Side-chain changes in a minibinder against UPF0102 protein P9303_16141

The target was UPF0102 protein P9303_16141 from the marine cyanobacterium Prochlorococcus marinus, and its partner was a 63-residue minibinder.

Target sequence: MMESTRKGCWGEERVLRLLRRRGWQLVSQRWSCRYGELDLVLEKQQRLLVVEVKSRRSRGLDLWGLSAFNKGKQLRLKRAIGCWLATHPYFAEHSLELVLALVPLPPSRNTLDWIRIDDLDIDAAD

Starting binder sequence: QISFDGEEAIIPGDPKKLKTVVEDFLEYFDGDAKVEKLKNGVKVVVPEEDHDLLAEYVAEFAN

Folding the sequences together gives this model.
């Protein structure tokens, strides 16, 4: 079952390995609730990082993919993060950061792009 | 099919095809090992924690 979905997971594994080398510890992966899904949630000291992973075939399409990360998707993500925090109260006081990782599909020599998602208001999602 | 001895992985099959596939794996995951062609496969040294990932990658991209 996990093996049949590995094709969709190569980018997530690449991101996870990069973050682990930087001292991040995985807390949740492919976590879901009725509002949406979270790809990766990681912790380092008092910091909580939520990473959305988007796999792509080319860098040009990546720029168009940023425009497709619209307000509706951001709202669902904000709601899912709120739900995650409600079920993981240990992390209530951690500094929350949200990033979008644009990751090429394998095989590829291209680097990842990291885009911070600013202005996320979790209290409004309640 | 893949044999592991410590960090050494020996992967049987077409040496030319397998060298390309394993080099793609290393590039994608920022490995810096060299892939040695053998008569009937390839040899590569990778950390033991990466052996399952390497085996899965070869299974998907070498077939």
């Amino acid at each position: 079952m996990m093996e049949s979905t590995r094709k969709g997971c190569w980018g997530e594994e690449r991101v996870l390995r990069l973050l682990r080398r930087r001292g991040w510890q995985l807390v949740s992966q492919r976590w879901s609730c009725r509002y949406g899904e979270l790809d990766l949630v990681l912790e380092k000291q008092q910091r909580l990082l939520v990473v959305e992973v988007k796999s792509r075939r080319s860098r040009g399409l990546d720029l168009w993919g940023l425009s497709a990360f619209n307000k509706g998707k951001q709202l669902r993500l904000k709601r899912a993060i709120g739900c995650w925090l409600a079920t993981h109260p240990y992390f209530a006081e951690h500094s929350l950061e949200l990033v979008l990782a644009l990751v090429p599909l394998p095989p590829s020599r291209n680097t990842l792009d990291w885009i911070r998602i600013d202005d996320l208001d979790i209290d409004a999602a309640d | 099919q893949i044999s592991f001895d410590g960090e050494e992985a020996i992967i049987p099959g077409d040496p030319k095809k397998l060298k390309t596939v394993v080099e793609d794996f290393l590039e994608y995951f920022d490995g810096d090992a060299k892939v040695e062609k053998l008569k009937n496969g390839v040899k590569v040294v990778v950390p033991e924690e990466d052996h399952d990932l390497l085996a899965e990658y070869v299974a998907e991209f070498a077939n």

The target's site combined a helix bearing Trp10, Glu13, Arg14, Arg17 and Arg21 with a strand and loop running from Val103 to Arg109. Two binder helices faced it, presenting the aromatic Tyr28, Phe29, Tyr57 and Phe61 among several acidic residues. All structures and binding effects described here came from computation rather than experiment. Each mutant was made from, and compared with, the working design, meaning the best sequence up to that point.

The first mutant, p.Glu56Leu, scored about level with the starting binder. Glutamate had formed a salt bridge with target Arg6, whereas leucine only grazed target Trp10. Elsewhere, binder Asp30 gained a backbone hydrogen bond to target Arg21. The bridge appeared dispensable, but the change was not kept.

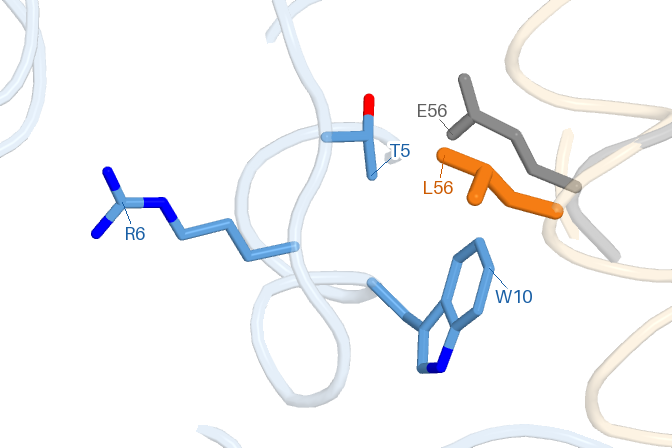
Binder p.Glu56Leu, with the old side chain in gray, the new one in orange, and target Thr5, Arg6 and Trp10 in blue. Throughout, dashed lines are the polar contacts of just the one model drawn; some don't hold up in repeat predictions, and the text doesn't count them.

The predicted effect of p.Glu27Trp was neutral. Both side chains rested against target Arg109, and the bond from binder Asp30 to target Arg21 appeared again. An indole ring can stack on arginine, but here it offered no evident advantage, so the working design stood.

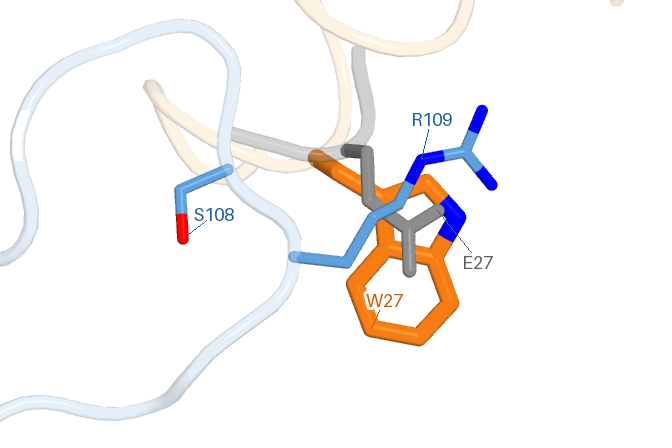
Binder p.Glu27Trp beside target Ser108 and Arg109.

The p.Glu60Lys mutant was a poorer predicted binder. In the second helix, glutamate had lain against target Lys7 and Trp10 and hydrogen-bonded to the latter. With lysine, the binder could not be placed reliably. Lysine cannot accept that hydrogen bond and would bring positive charge near Lys7, either of which might account for the loss.

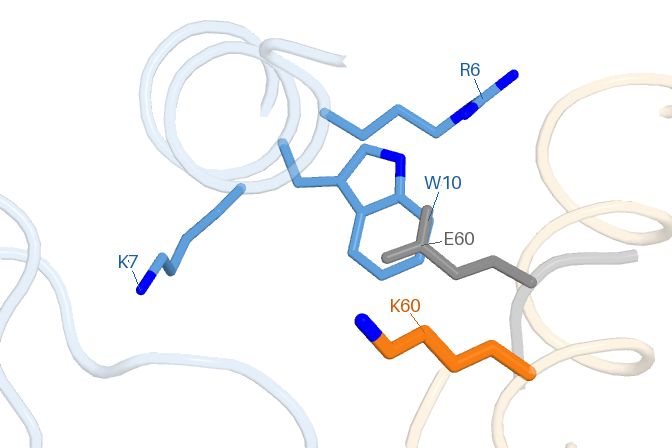
Binder p.Glu60Lys with target Arg6, Lys7 and Trp10.

With p.Asp24Leu, predicted binding was essentially unchanged. This first-helix position had touched target Pro107, and leucine reached Arg109 as well, while binder Glu56 settled against target Trp10. The added contact brought no clear benefit, and aspartate stayed.

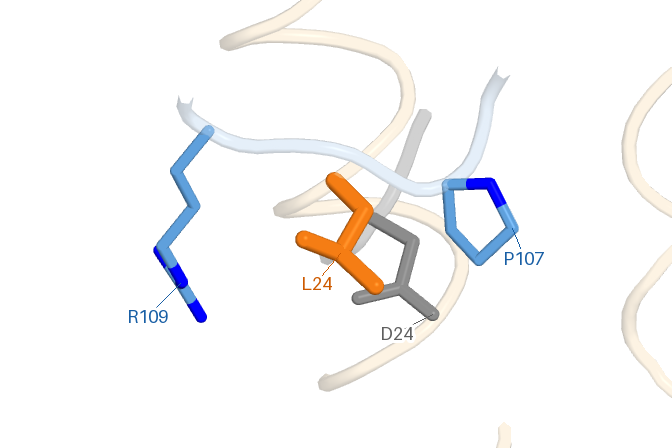
Binder p.Asp24Leu near target Pro107 and Arg109.

The p.Asp30Pro + p.Tyr57Glu mutant scored far below the working design. Binder Asp30, in a loop, had only brushed target Leu18 and Arg21, while Tyr57 had covered target Trp10 and Pro106. No dependable complex emerged for the mutant. Putting a charge on that nonpolar patch was a plausible cause, though proline could also have distorted the loop.

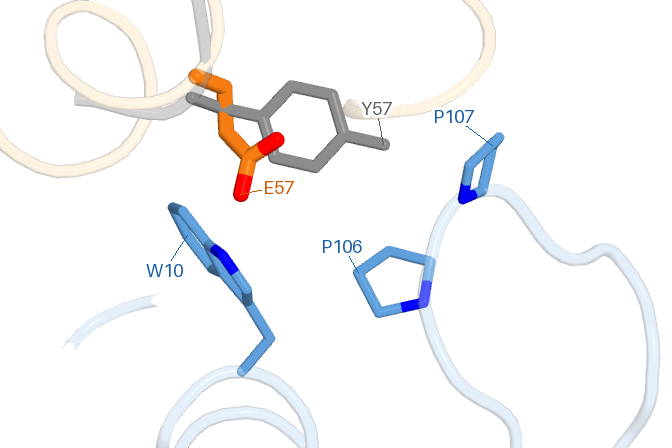
Binder p.Tyr57Glu, overlaid on the earlier design's pose, with target Trp10, Pro106 and Pro107.

Next, p.Glu27Ala gave a better predicted binder and became the working design. Alanine sat against target Arg109, just as glutamate and tryptophan had, so the contacts did not explain the gain. Alanine's strong preference for helices may have steadied the binder's first helix.

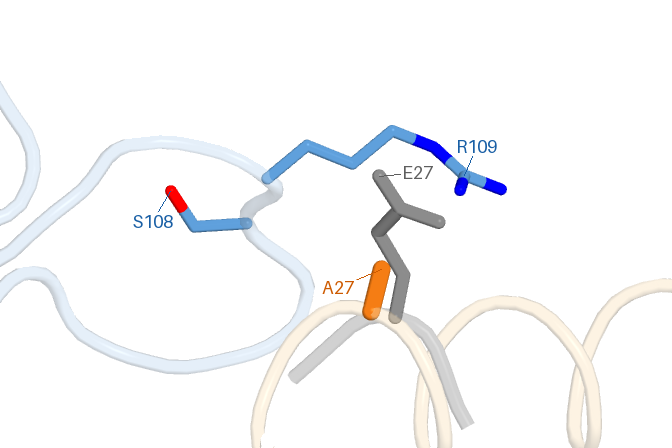
Binder p.Glu27Ala beside target Ser108 and Arg109.

For p.Tyr28Met, the predicted effect was strongly negative. Tyrosine had spanned both halves of the target site, contacting Trp10, Arg14, Leu105, Pro106 and Ser108. It had also made a backbone hydrogen bond with Arg14 and a hydrogen bond to the main chain of Pro104. The mutant's placement was uncertain. Methionine is hydrophobic but lacks the ring and hydroxyl that probably suited this position.

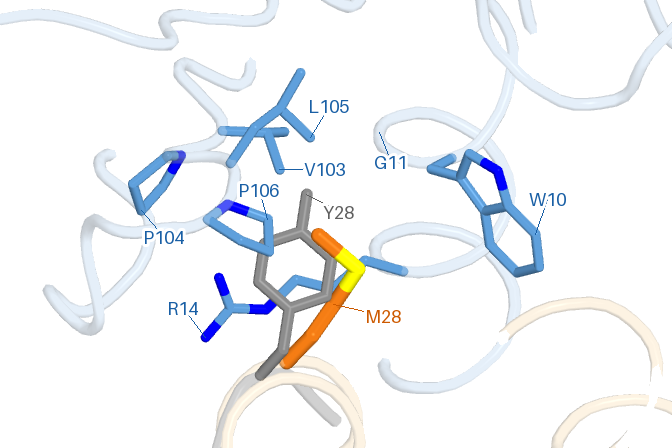
Binder p.Tyr28Met among target Trp10, Gly11, Arg14, Val103, Pro104, Leu105 and Pro106.

The pair p.Asp24Asn + p.Asp30Glu made a much poorer predicted binder. Asn24 stayed on target Pro107, but a hydrogen bond replaced the working design's salt bridge to Arg109. Where Asp30 had skimmed target Arg21, Glu30 made a backbone hydrogen bond to it and leaned on Arg17 and Leu18. Binder Phe61 gained contact with target Pro107, but binder Leu53 left target Glu13, and binder Glu60 lost its hydrogen bond to target Trp10. Two conservative changes thus seemed to shift the wider interface, and neither could be blamed alone.

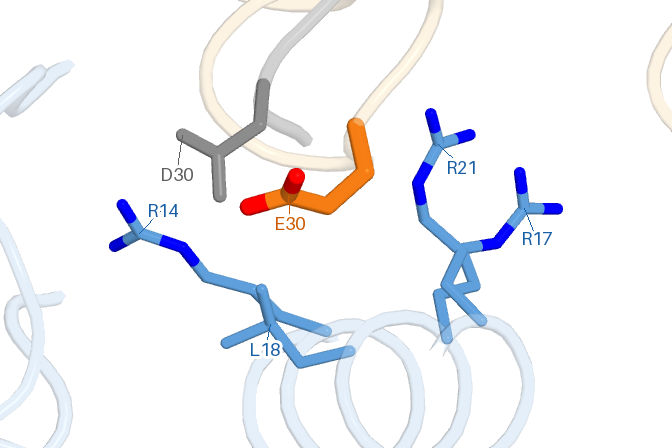
Binder p.Asp30Glu with target Arg14, Arg17, Leu18 and Arg21.

Combining p.Glu23Trp + p.Leu53Trp had a negative predicted effect. Trp23 lay against target Arg109, which glutamate had scarcely reached. Trp53 kept leucine's contacts with target Trp10 and Glu13 but exchanged Arg17 for Cys9. Binder Phe25, Glu56 and Phe61 gained contacts, while binder Asp24 left target Pro107 and binder Glu60 lost both its packing and its hydrogen bond with target Trp10. The added bulk may have displaced more useful interactions than it created.

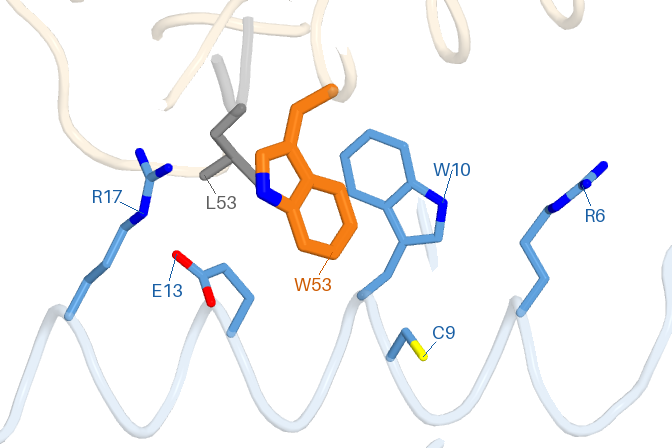
Binder p.Leu53Trp with target Arg6, Cys9, Trp10, Glu13 and Arg17.

The p.Glu49Asp + p.Leu53Glu mutant scored below the working design. Binder Glu49 had made a backbone hydrogen bond to target Arg17, whereas aspartate found no lasting partner. Leu53 had nestled among target Trp10, Glu13 and Arg17, and its replacement put a negative charge close to Glu13. Repulsion was a likely contributor, although the two changes were not tested separately.

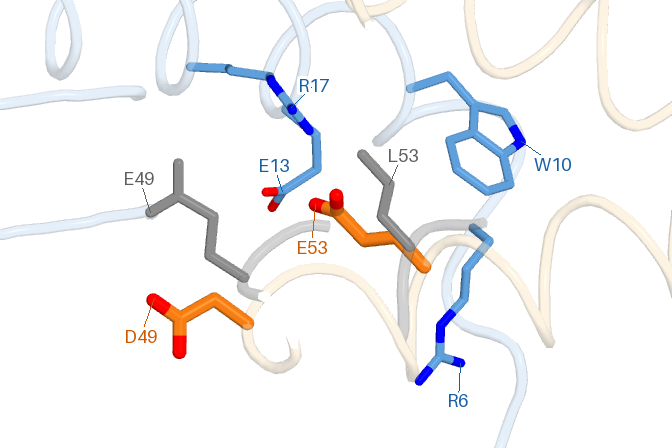
Binder p.Glu49Asp + p.Leu53Glu with target Arg6, Trp10, Glu13 and Arg17.

The change p.Glu56Phe produced a poorer predicted binder. The salt bridge to target Arg6 gave way to contact with target Met2. Binder Phe61 gained target Pro107, but binder Glu60 lost its hydrogen bond to target Trp10. Since leucine had shed the same bridge without penalty, the ring's bulk and the disturbance at Glu60 seemed likelier causes.

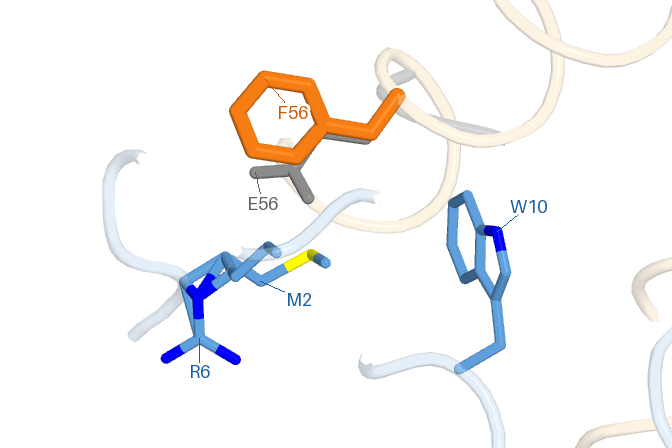
Binder p.Glu56Phe near target Met2, Arg6 and Trp10.

With p.Phe29Asn, the binder scored far below the working design. Phenylalanine had fitted against target Trp10, Glu13, Arg14 and Arg17, with a backbone hydrogen bond to Arg21, and the mutant had no trustworthy binding geometry. Long charged side chains have nonpolar stems, and a small polar amide probably could not cover them as the ring had.

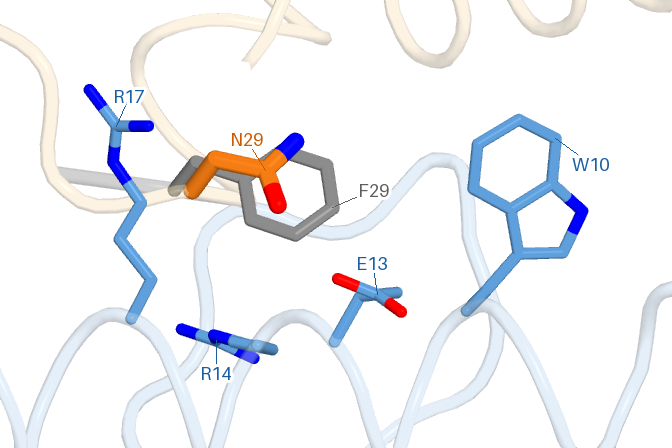
Binder p.Phe29Asn among target Trp10, Glu13, Arg14 and Arg17.

The predicted effect of p.Glu56Arg was positive, and it joined Ala27 in the working design. In place of glutamate's bridge to target Arg6, arginine lay along target Trp10 and formed a salt bridge with target Glu13. This pairing of packing and complementary charge, which neither leucine nor phenylalanine could supply, plausibly explained the gain.

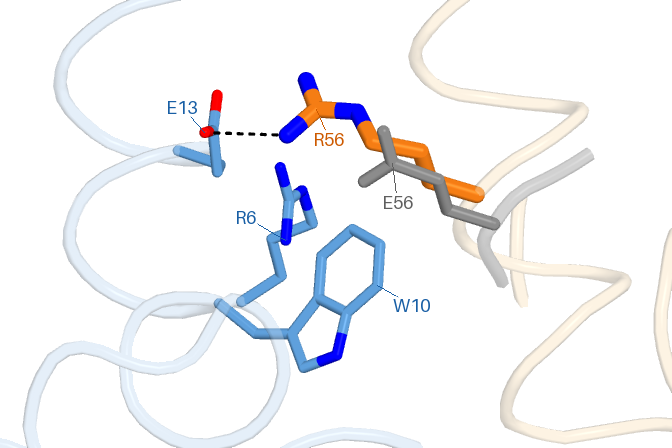
Binder p.Glu56Arg with target Arg6, Trp10 and Glu13.

The p.Tyr28Glu + p.Arg56Tyr mutant was a far poorer predicted binder. It gave up both the ring that joined the target's helix and loop and the new bridge to target Glu13, and its bound position could not be established. The earlier methionine result suggested that losing Tyr28 could suffice, but the share due to position 56 remained unknown.

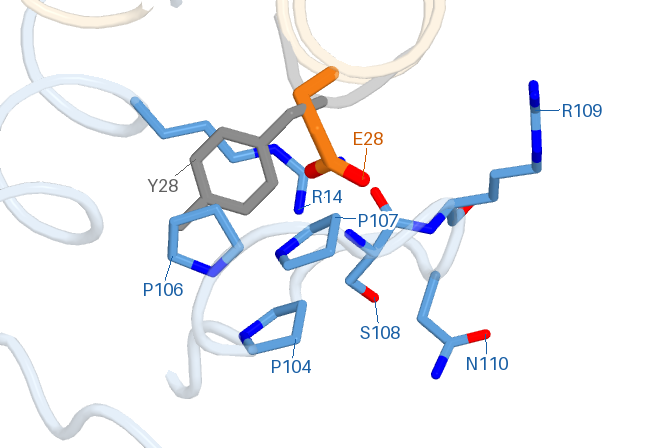
Binder p.Tyr28Glu, overlaid on the earlier design's pose, with target Arg14, Pro104, Pro106, Pro107, Ser108, Arg109 and Asn110.

The pair p.Gly31Ile + p.Leu53Gln scored above the working design and was carried forward. In the binder loop, glycine had made no consistent contact, whereas isoleucine rested on target Arg17. Gln53 traded leucine's packing against target Trp10 and Glu13 for a hydrogen bond to Glu13, a natural role for a neutral amide beside an acid. Binder Asp30 also gained a salt bridge and a backbone hydrogen bond with target Arg21. Either change, or both, could have supplied the benefit.

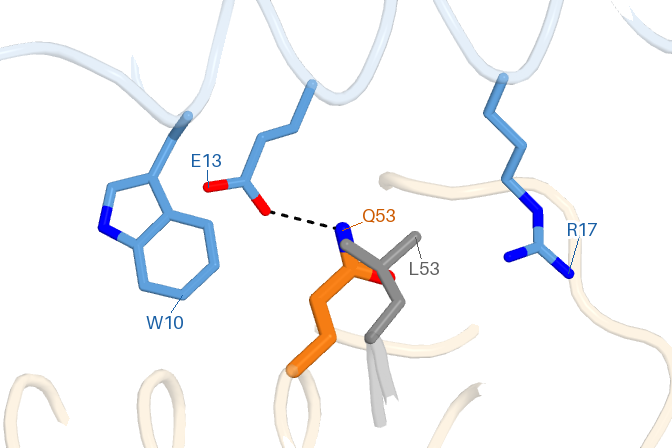
Binder p.Leu53Gln with target Trp10, Glu13 and Arg17.

For p.Glu23Asp + p.Tyr28Arg, the predicted effect was large and negative. Binder Glu23 had made only glancing contact with target Arg109, while Tyr28 had engaged target Trp10, Arg14, Pro104 and Pro106. The mutant yielded no reliable arrangement. Loss of the tyrosine was again the likelier cause, perhaps compounded by positive charge near target Arg14.

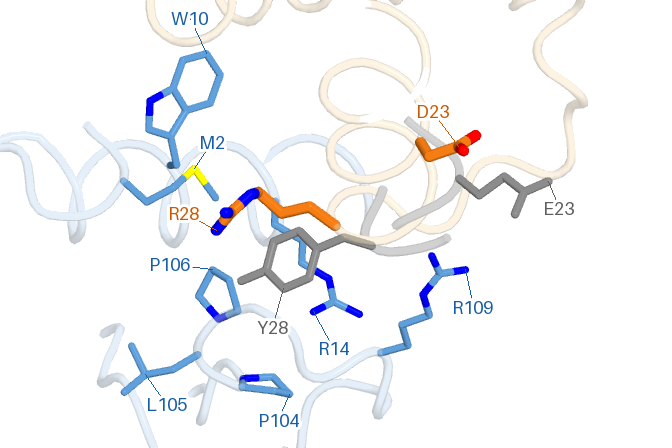
Binder p.Glu23Asp + p.Tyr28Arg with target Met2, Trp10, Arg14, Pro104, Leu105, Pro106 and Arg109.

The best design overall carried p.Glu27Ala + p.Gly31Ile + p.Leu53Gln + p.Glu56Arg. It was a far better predicted binder than the starting sequence, and its interface was modelled with confidence.

Final binder sequence: QISFDGEEAIIPGDPKKLKTVVEDFLAYFDIDAKVEKLKNGVKVVVPEEDHDQLARYVAEFAN

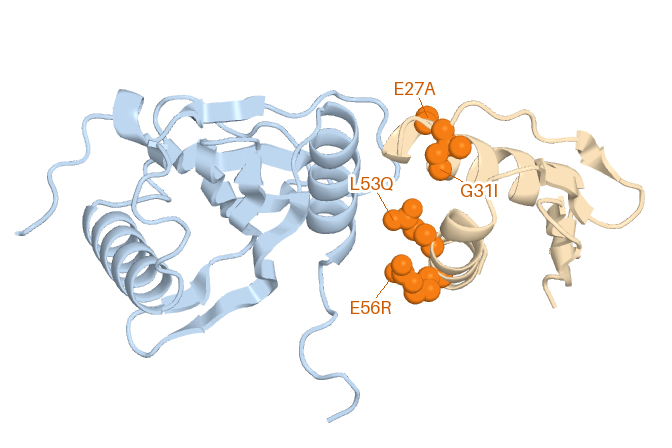
The final complex, with the target in pale blue, the binder in pale orange, and side chains differing from the start as orange spheres.

Taken together, the predictions favored an aromatic core around target Trp10. Binder Tyr28 linked the target's helix to its proline-rich loop, and Phe29 covered the neighboring helix surface. Tyr57 and Phe61 completed the core, although the former was changed only in a pair and the latter never. Around it, the favored binder kept acids at 24, 30 and 50 facing target Arg109, Arg21 and Arg17, respectively, and a hydrogen-bond acceptor at 60 for target Trp10.

The predictions also favored alanine at binder position 27, arginine at 56 to pair with target Glu13, and, as a combination, hydrophobic isoleucine at 31 with neutral, polar glutamine at 53. They argued against replacing the rings at 28 and 29, reversing the charge at 60, or placing phenylalanine at 56. Less certainly, because the evidence came from paired changes, they disfavored an acid or a bulky ring at 53.